User: The target is peptide-methionine (R)-S-oxide reductase from Panpulmonata, possibly a single domain of it.

Target sequence: MASCSTKSRLSDTTGTARPGKIQLSDEEWQAKLTRQEYIVCRKHGTETAWSGELLENKAKGIYSCTCCGTALFNSSFKFDSGSGWPSFFDVLKDKDVSELPAVDFKTDTSHGMVRTEVLCGKCDAHLGHVFDDGPQPTGLRYCINGVCLKFKPDAKGGDKKKTDL

Starting minibinder: QLARLQREFEELRELRSEIQNLAEDYRELKAQGGSSSKHKRELRRMKKQLKKMQKKFRRMQERHLKNLYKYQRENQ

Predicted complex (target, then binder):
């Protein structure tokens, strides 16, 4: 294996890494993701406003991390903010026994601004930022790069033969 | 204070990792499928510990987010 990853060494992860975090090398992420996904989600690149297909998505379902597949947002949390990026007022909790909120928060002082960065709790993907100017009940606006999300529509009312995607 | 916010972030990241690791230990022990009273008592003890740590995480994260917004407003 030629991977001298920046996230871990063979001695650090002798194939027995704890499963709490999903950790791949930069090379492994580049192989798994499209170039745009890698640049935005792993390297803090910027998705162009009004460019994402999920911005206008009104279907019911779950938005998951593009990088690791962790469920992040329910469609019921989505609202129209006018910002040009998908916006959510709340976040899912992990389904496992841990039941932790699916994201972490970090100070972001880039670009001459002070903002609060939102990270995937499982793989540390850059998702976007959170602001305190959102709607009730939380008052929060998670402003998320659409390229960092994959949408999985709900099955309709127990009728699994029909897909209304 | 950026240094304080960075320490809070690292503390939360460490606690999340500890909880996720204990959650995996719980799942592994449960999957072994023992029926003894000792086995069941250990699972119950681990689940109690997980709930305690989850409450701590949520409280710390809520406080951290409030501190982040305060800093953001004061430095925008």
């Amino acid at each position: 294996m030629a991977s001298c990853s920046t996230k871990s060494r063979l001695s650090d992860t002798t194939g027995t890494a704890r499963p709490g975090k999903i950790q791949l090398s930069d090379e492994e992420w580049q192989a798994k993701l499209t170039r745009q996904e890698y640049i935005v989600c792993r390297k803090h690149g910027t998705e162009t406003a009004w460019s994402g297909e999920l911005l206008e998505n009104k279907a019911k379902g779950i938005y998951s991390c593009t990088c690791c597949g962790t469920a992040l947002f329910n469609s019921s949390f989505k609202f129209d903010s006018g910002s040009g990026w998908p916006s959510f007022f709340d976040v899912l909790k992990d389904k496992d026994v841990s039941e932790l909120p699916a994201v972490d928060f970090k100070t972001d002082t880039s670009h001459g601004m002070v903002r609060t960065e939102v990270l995937c709790g499982k793989c540390d993907a850059h998702l976007g930022h959170v602001f305190d100017d959102g709607p009730q009940p939380t008052g929060l606006r998670y402003c998320i790069n659409g390229v960092c999300l994959k949408f999985k529509p709900d099955a309709k009312g127990g009728d699994k033969k029909k897909t209304d995607l | 204070q950026l240094a304080r916010l960075q320490r809070e972030f690292e503390e939360l990241r460490e606690l999340r990792s500890e909880i996720q690791n204990l959650a995996e230990d719980y799942r592994e022990l449960k999957a072994q499928g023992g029926s003894s009273s000792k086995h069941k008592r250990e699972l119950r003890r681990m689940k109690k510990q997980l709930k305690k740590m989850q409450k701590k995480f949520r409280r710390m994260q809520e406080r951290h987010l409030k501190n982040l917004y305060k800093y953001q407003r004061e430095n925008q």

Reply: Every structure here is computed, and every verdict on binding is a prediction from a modeled interface, not a measurement.

User: In the first trial, is F9H/E24D a predicted improvement or a regression?

Reply: A predicted regression. In the binder's first helix, Phe9 packs against the target's Phe105, Lys106 and Leu119. The more polar His9 keeps Lys106 and hydrogen-bonds to the Phe105 backbone, but gives up the hydrophobic packing. Asp24 loses Glu24's contact with target Pro19. Either replacement could be responsible, and neither is kept.

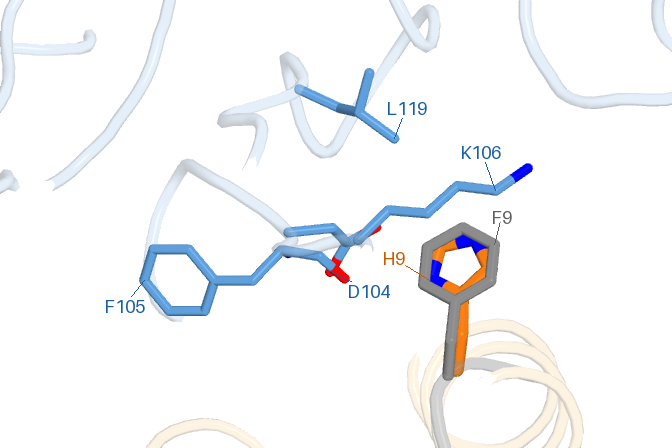
F9H beside target Phe105, Lys106 and Leu119, with the old side chain gray, the new one orange and target residues blue. Here and below, any dashes link polar atoms that lie close in one sampled model; a bond that most other predictions lack is treated as absent in the text.

User: Is F9E an upgrade or a downgrade?

Reply: A predicted downgrade. Glu9 hydrogen-bonds to target Thr107 but leaves Phe105 and Leu119, while binder Gln61 and His64 lose their hydrogen bonds to the same strand. As with histidine, polar contacts seem a poor trade for a ring on a hydrophobic patch. Phe9 stays.

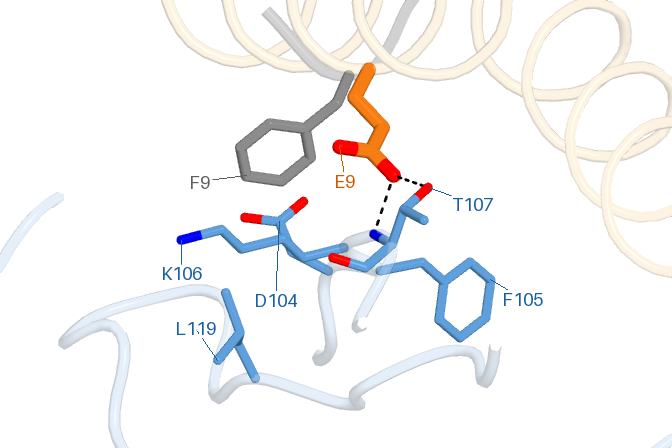
F9E with target Phe105, Lys106, Thr107 and Leu119.

User: How would a binder carrying R13K fare against the parent sequence?

Reply: Likely on par. Lys13, in the first helix, preserves the salt bridge to target Asp124 and eases a close approach to the like-charged target Lys21. Either positive side chain appears to serve, and Arg13 remains.

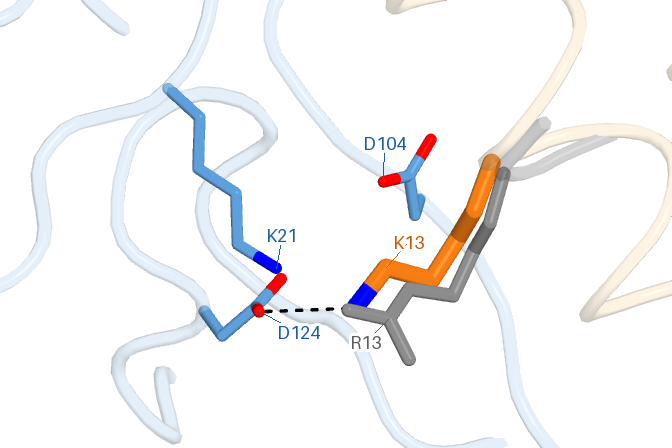
R13K with target Lys21, Asp104 and Asp124.

User: True or false: R27K/Q54N would cost some binding.

Reply: False; it is predicted to gain binding. In the second helix, Gln54 hydrogen-bonds to the backbone of target Val97 and Ser98, whereas the shorter Asn54 bonds to that of Ser98 and Glu99. Binder His64 also gains packing against target Phe105. In the first helix, Lys27 drops Arg27's salt bridge to target Asp96. Asparagine may fit this loop better, but the replacements are not tested separately. Both enter the parent sequence.

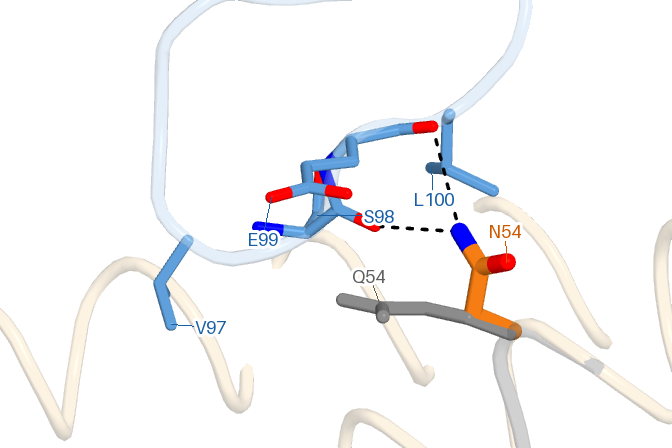
Q54N with target Val97, Ser98, Glu99 and Leu100.

User: Is I19L/R73E a gain, a loss or neutral?

Reply: A large predicted loss, and the model cannot place the binder reliably. In the parent sequence, Ile19 of the first helix rests on target Ser98 and Leu100, while Arg73 of the second only grazes target Asp132. Leucine's different branching might spoil the fit, or Glu73 might repel the aspartate. The causes cannot be separated, and both replacements are dropped.

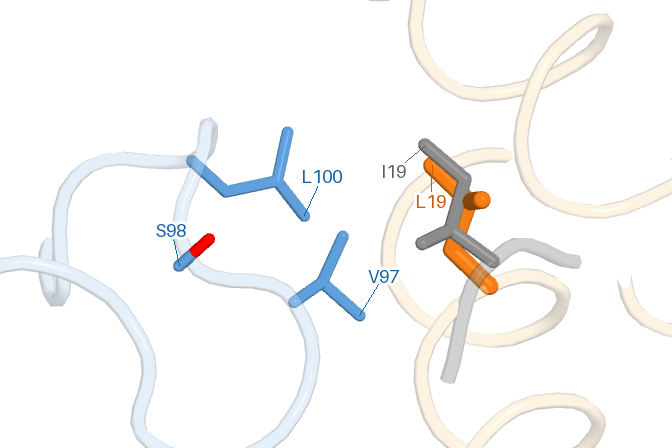
I19L with target Val97, Ser98 and Leu100.

User: Is R16Q/L68F predicted to improve on the parent sequence?

Reply: No, it is a large predicted step backward, again with no dependable binding mode. Binder Arg16 forms a salt bridge with target Asp104 and hydrogen-bonds to the backbone of Pro101 and Val103; glutamine lacks its charge and reach. Binder Leu68 sits against target Phe105 and Thr107, where phenylalanine might be too bulky. Either could explain the result, and neither is kept.

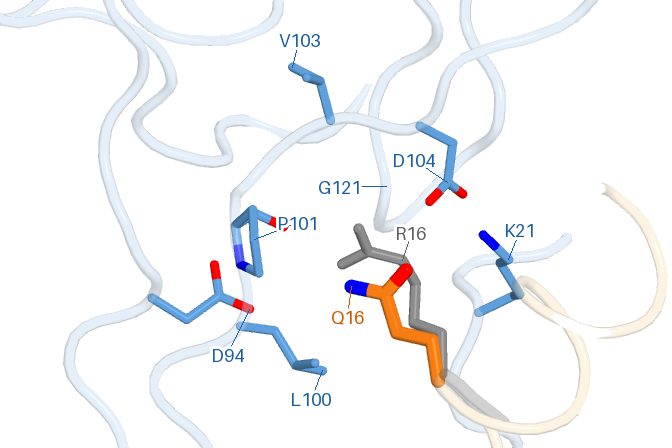
R16Q laid onto the parent sequence's pose, with target Pro101, Val103, Asp104 and their neighbors.

User: Would Q72E be an improvement or a regression?

Reply: Neither; it is predicted to perform on par. Near the end of the second helix, Gln72 lies against target Val114. Glu72 adds contact with Arg115 and hydrogen bonds to Thr116, but the cost of stripping water from a charged group may offset them. Gln72 stays.

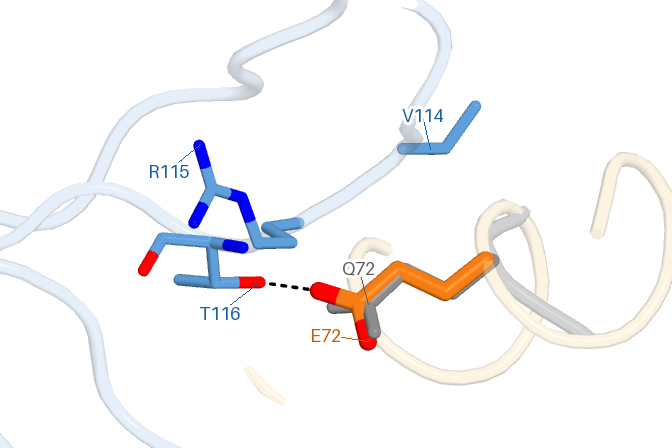
Q72E with target Val114, Arg115 and Thr116.

User: Is E28K/Q49K an upgrade or a downgrade?

Reply: Neither; the prediction is a sideways move. Reversing the charge at binder position 28 removes a salt bridge to target Arg18, which suggests that pairing is dispensable. Position 49, in the second helix, has no lasting target contact with either residue. The parent sequence is unchanged.

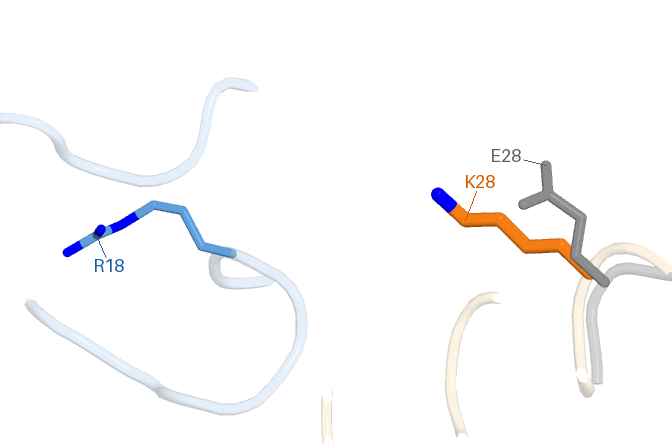
E28K with target Arg18.

User: How would the binder fare with E24D alone?

Reply: Likely level with the parent sequence, so it is not kept. Glu24 now pairs with target Arg18, and the shorter Asp24 loses that bridge, while binder Lys27 picks one up with target Asp96. This points toward F9H as the problem in the first trial, although the parent sequence has since changed.

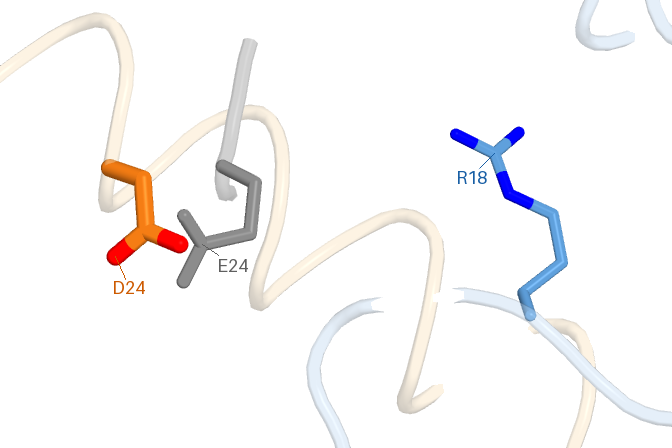
E24D with target Arg18.

User: True or false: Y26F would cost some binding.

Reply: True, binding is predicted to drop. The replacement removes only a hydroxyl from this first-helix residue, and both rings pack against target Val97, so the contacts do not explain the loss. Tyr26 stays.

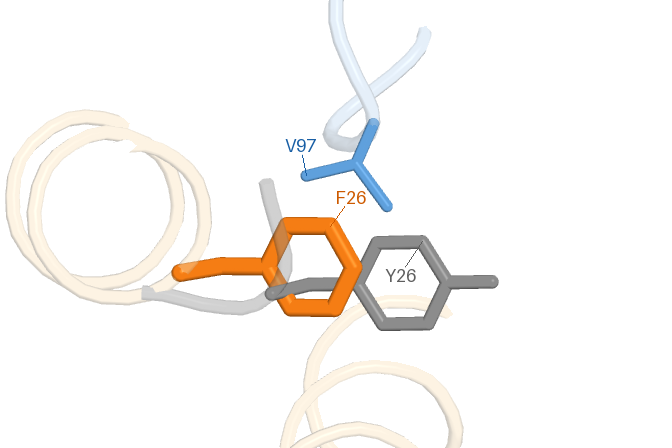
Y26F with target Val97.

User: Is Y69L a gain, a loss or neutral?

Reply: A predicted gain. In the second helix, Tyr69 spreads across target Phe131, Asp132 and Leu140, while Leu69 touches only Phe131. Nearby, binder Gln72 gains a hydrogen bond to the target's Thr116 backbone and Asn75 reaches Val114, though His64 loses its packing on Phe105. A smaller hydrophobic side chain may let the helix end settle against the target. Leu69 joins the parent sequence.

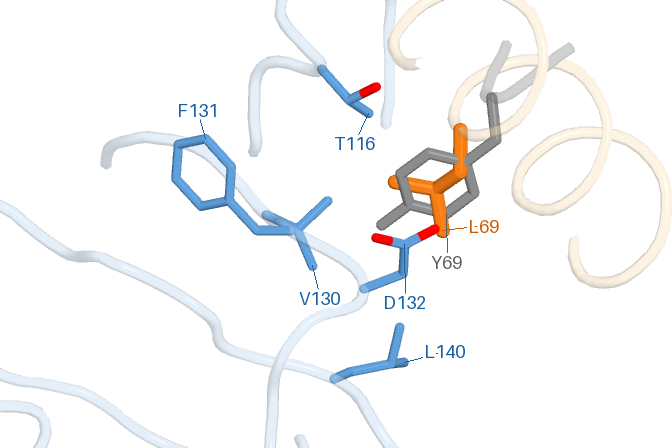
Y69L with target Thr116, Phe131, Asp132 and Leu140.

User: Is D25W predicted to be an improvement?

Reply: No, it is predicted to be roughly equal. Asp25, in the first helix, forms a salt bridge with target Arg18, and the tryptophan finds no stable contact in its place. Once more, pairing with Arg18 seems to matter little. Asp25 remains.

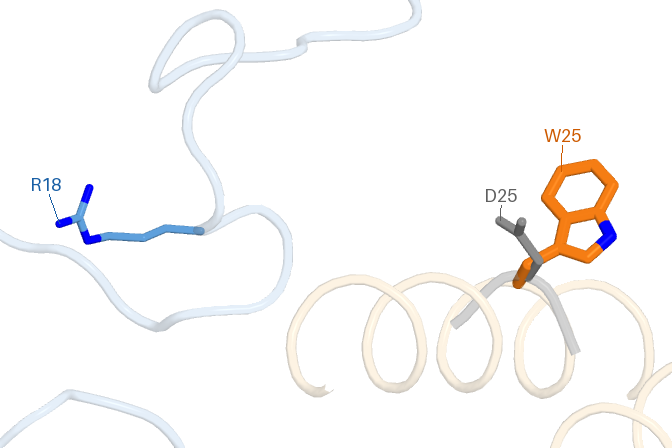
D25W with target Arg18.

User: Would L2T be an improvement or a regression?

Reply: Neither; predicted binding is about the same. Leu2, at the start of the first helix, touches target Thr107, and the smaller threonine loses that contact. This edge of the interface probably contributes little. Leu2 stays.

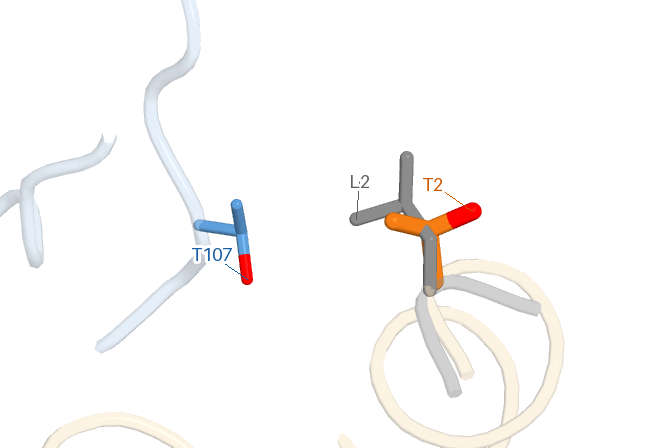
L2T with target Thr107.

User: With Leu69 in the parent sequence, is Y26F an upgrade or a downgrade?

Reply: Neither; this time the prediction is a sideways move. Both rings again lie against target Val97. The earlier loss may depend on the surrounding sequence or reflect variation between predictions, so the hydroxyl's value is uncertain. Tyr26 is retained.

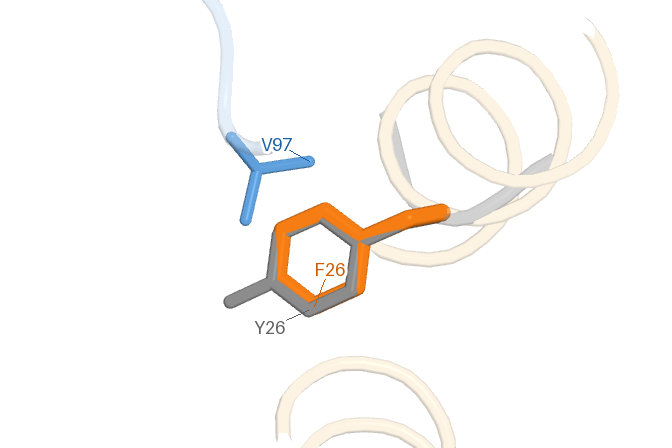
Y26F in the Leu69 parent sequence, with target Val97.

User: How would a binder carrying N21D fare?

Reply: Likely on par. Asn21, in the first helix, only brushes target Arg18, Pro19 and Gly20. Asp21 rests against Arg18 without forming a salt bridge, and this flexible-looking loop seems to offer little in return. It is not kept.

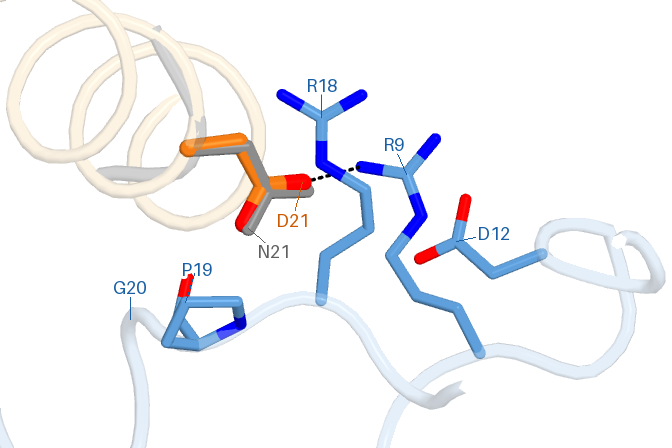
N21D with target Arg18, Pro19 and Gly20.

User: Which design is best overall, and what does this target want from a binder?

Reply: The best carries R27K/Q54N/Y69L and is predicted to bind far better than the starting design, with a confidently modeled interface.

Final sequence: QLARLQREFEELRELRSEIQNLAEDYKELKAQGGSSSKHKRELRRMKKQLKKMNKKFRRMQERHLKNLLKYQRENQ

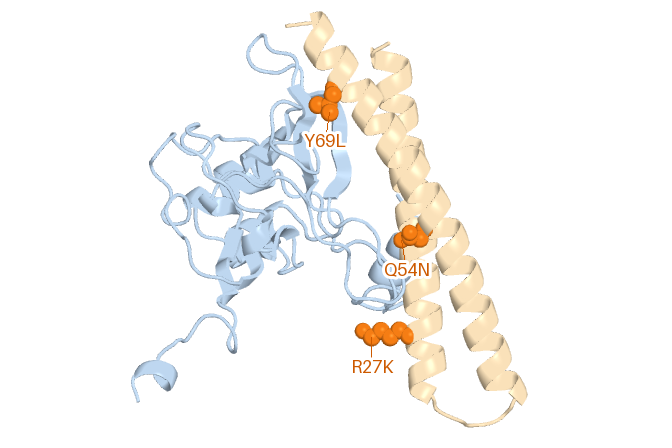
The final complex, with the target pale blue, the binder pale orange and the side chains that differ from the start as orange spheres.

The predictions favor hydrophobic cover for the strand around target Phe105, supplied by binder Phe9, Leu65 and Leu68, with Gln61 and His64 hydrogen-bonding to its backbone. Polar replacements at position 9 fare worse. Against target Phe131, leucine at position 69 is favored over the larger tyrosine.

Along the target loop from Val97 to Pro101, the preferred design packs Ile19, Tyr26, Leu50 and Phe57 and bonds to the backbone through Asn54, whose predicted benefit is seen only together with Lys27. Positive side chains meet the target's aspartates: Arg16 at Asp104, and arginine or lysine at position 13 for Asp124.

The predictions argue most strongly against I19L/R73E and R16Q/L68F, though neither pair singles out a culprit. They show little to gain from the replacements tried around target Arg18, at binder position 2, or from adding a charge at position 72.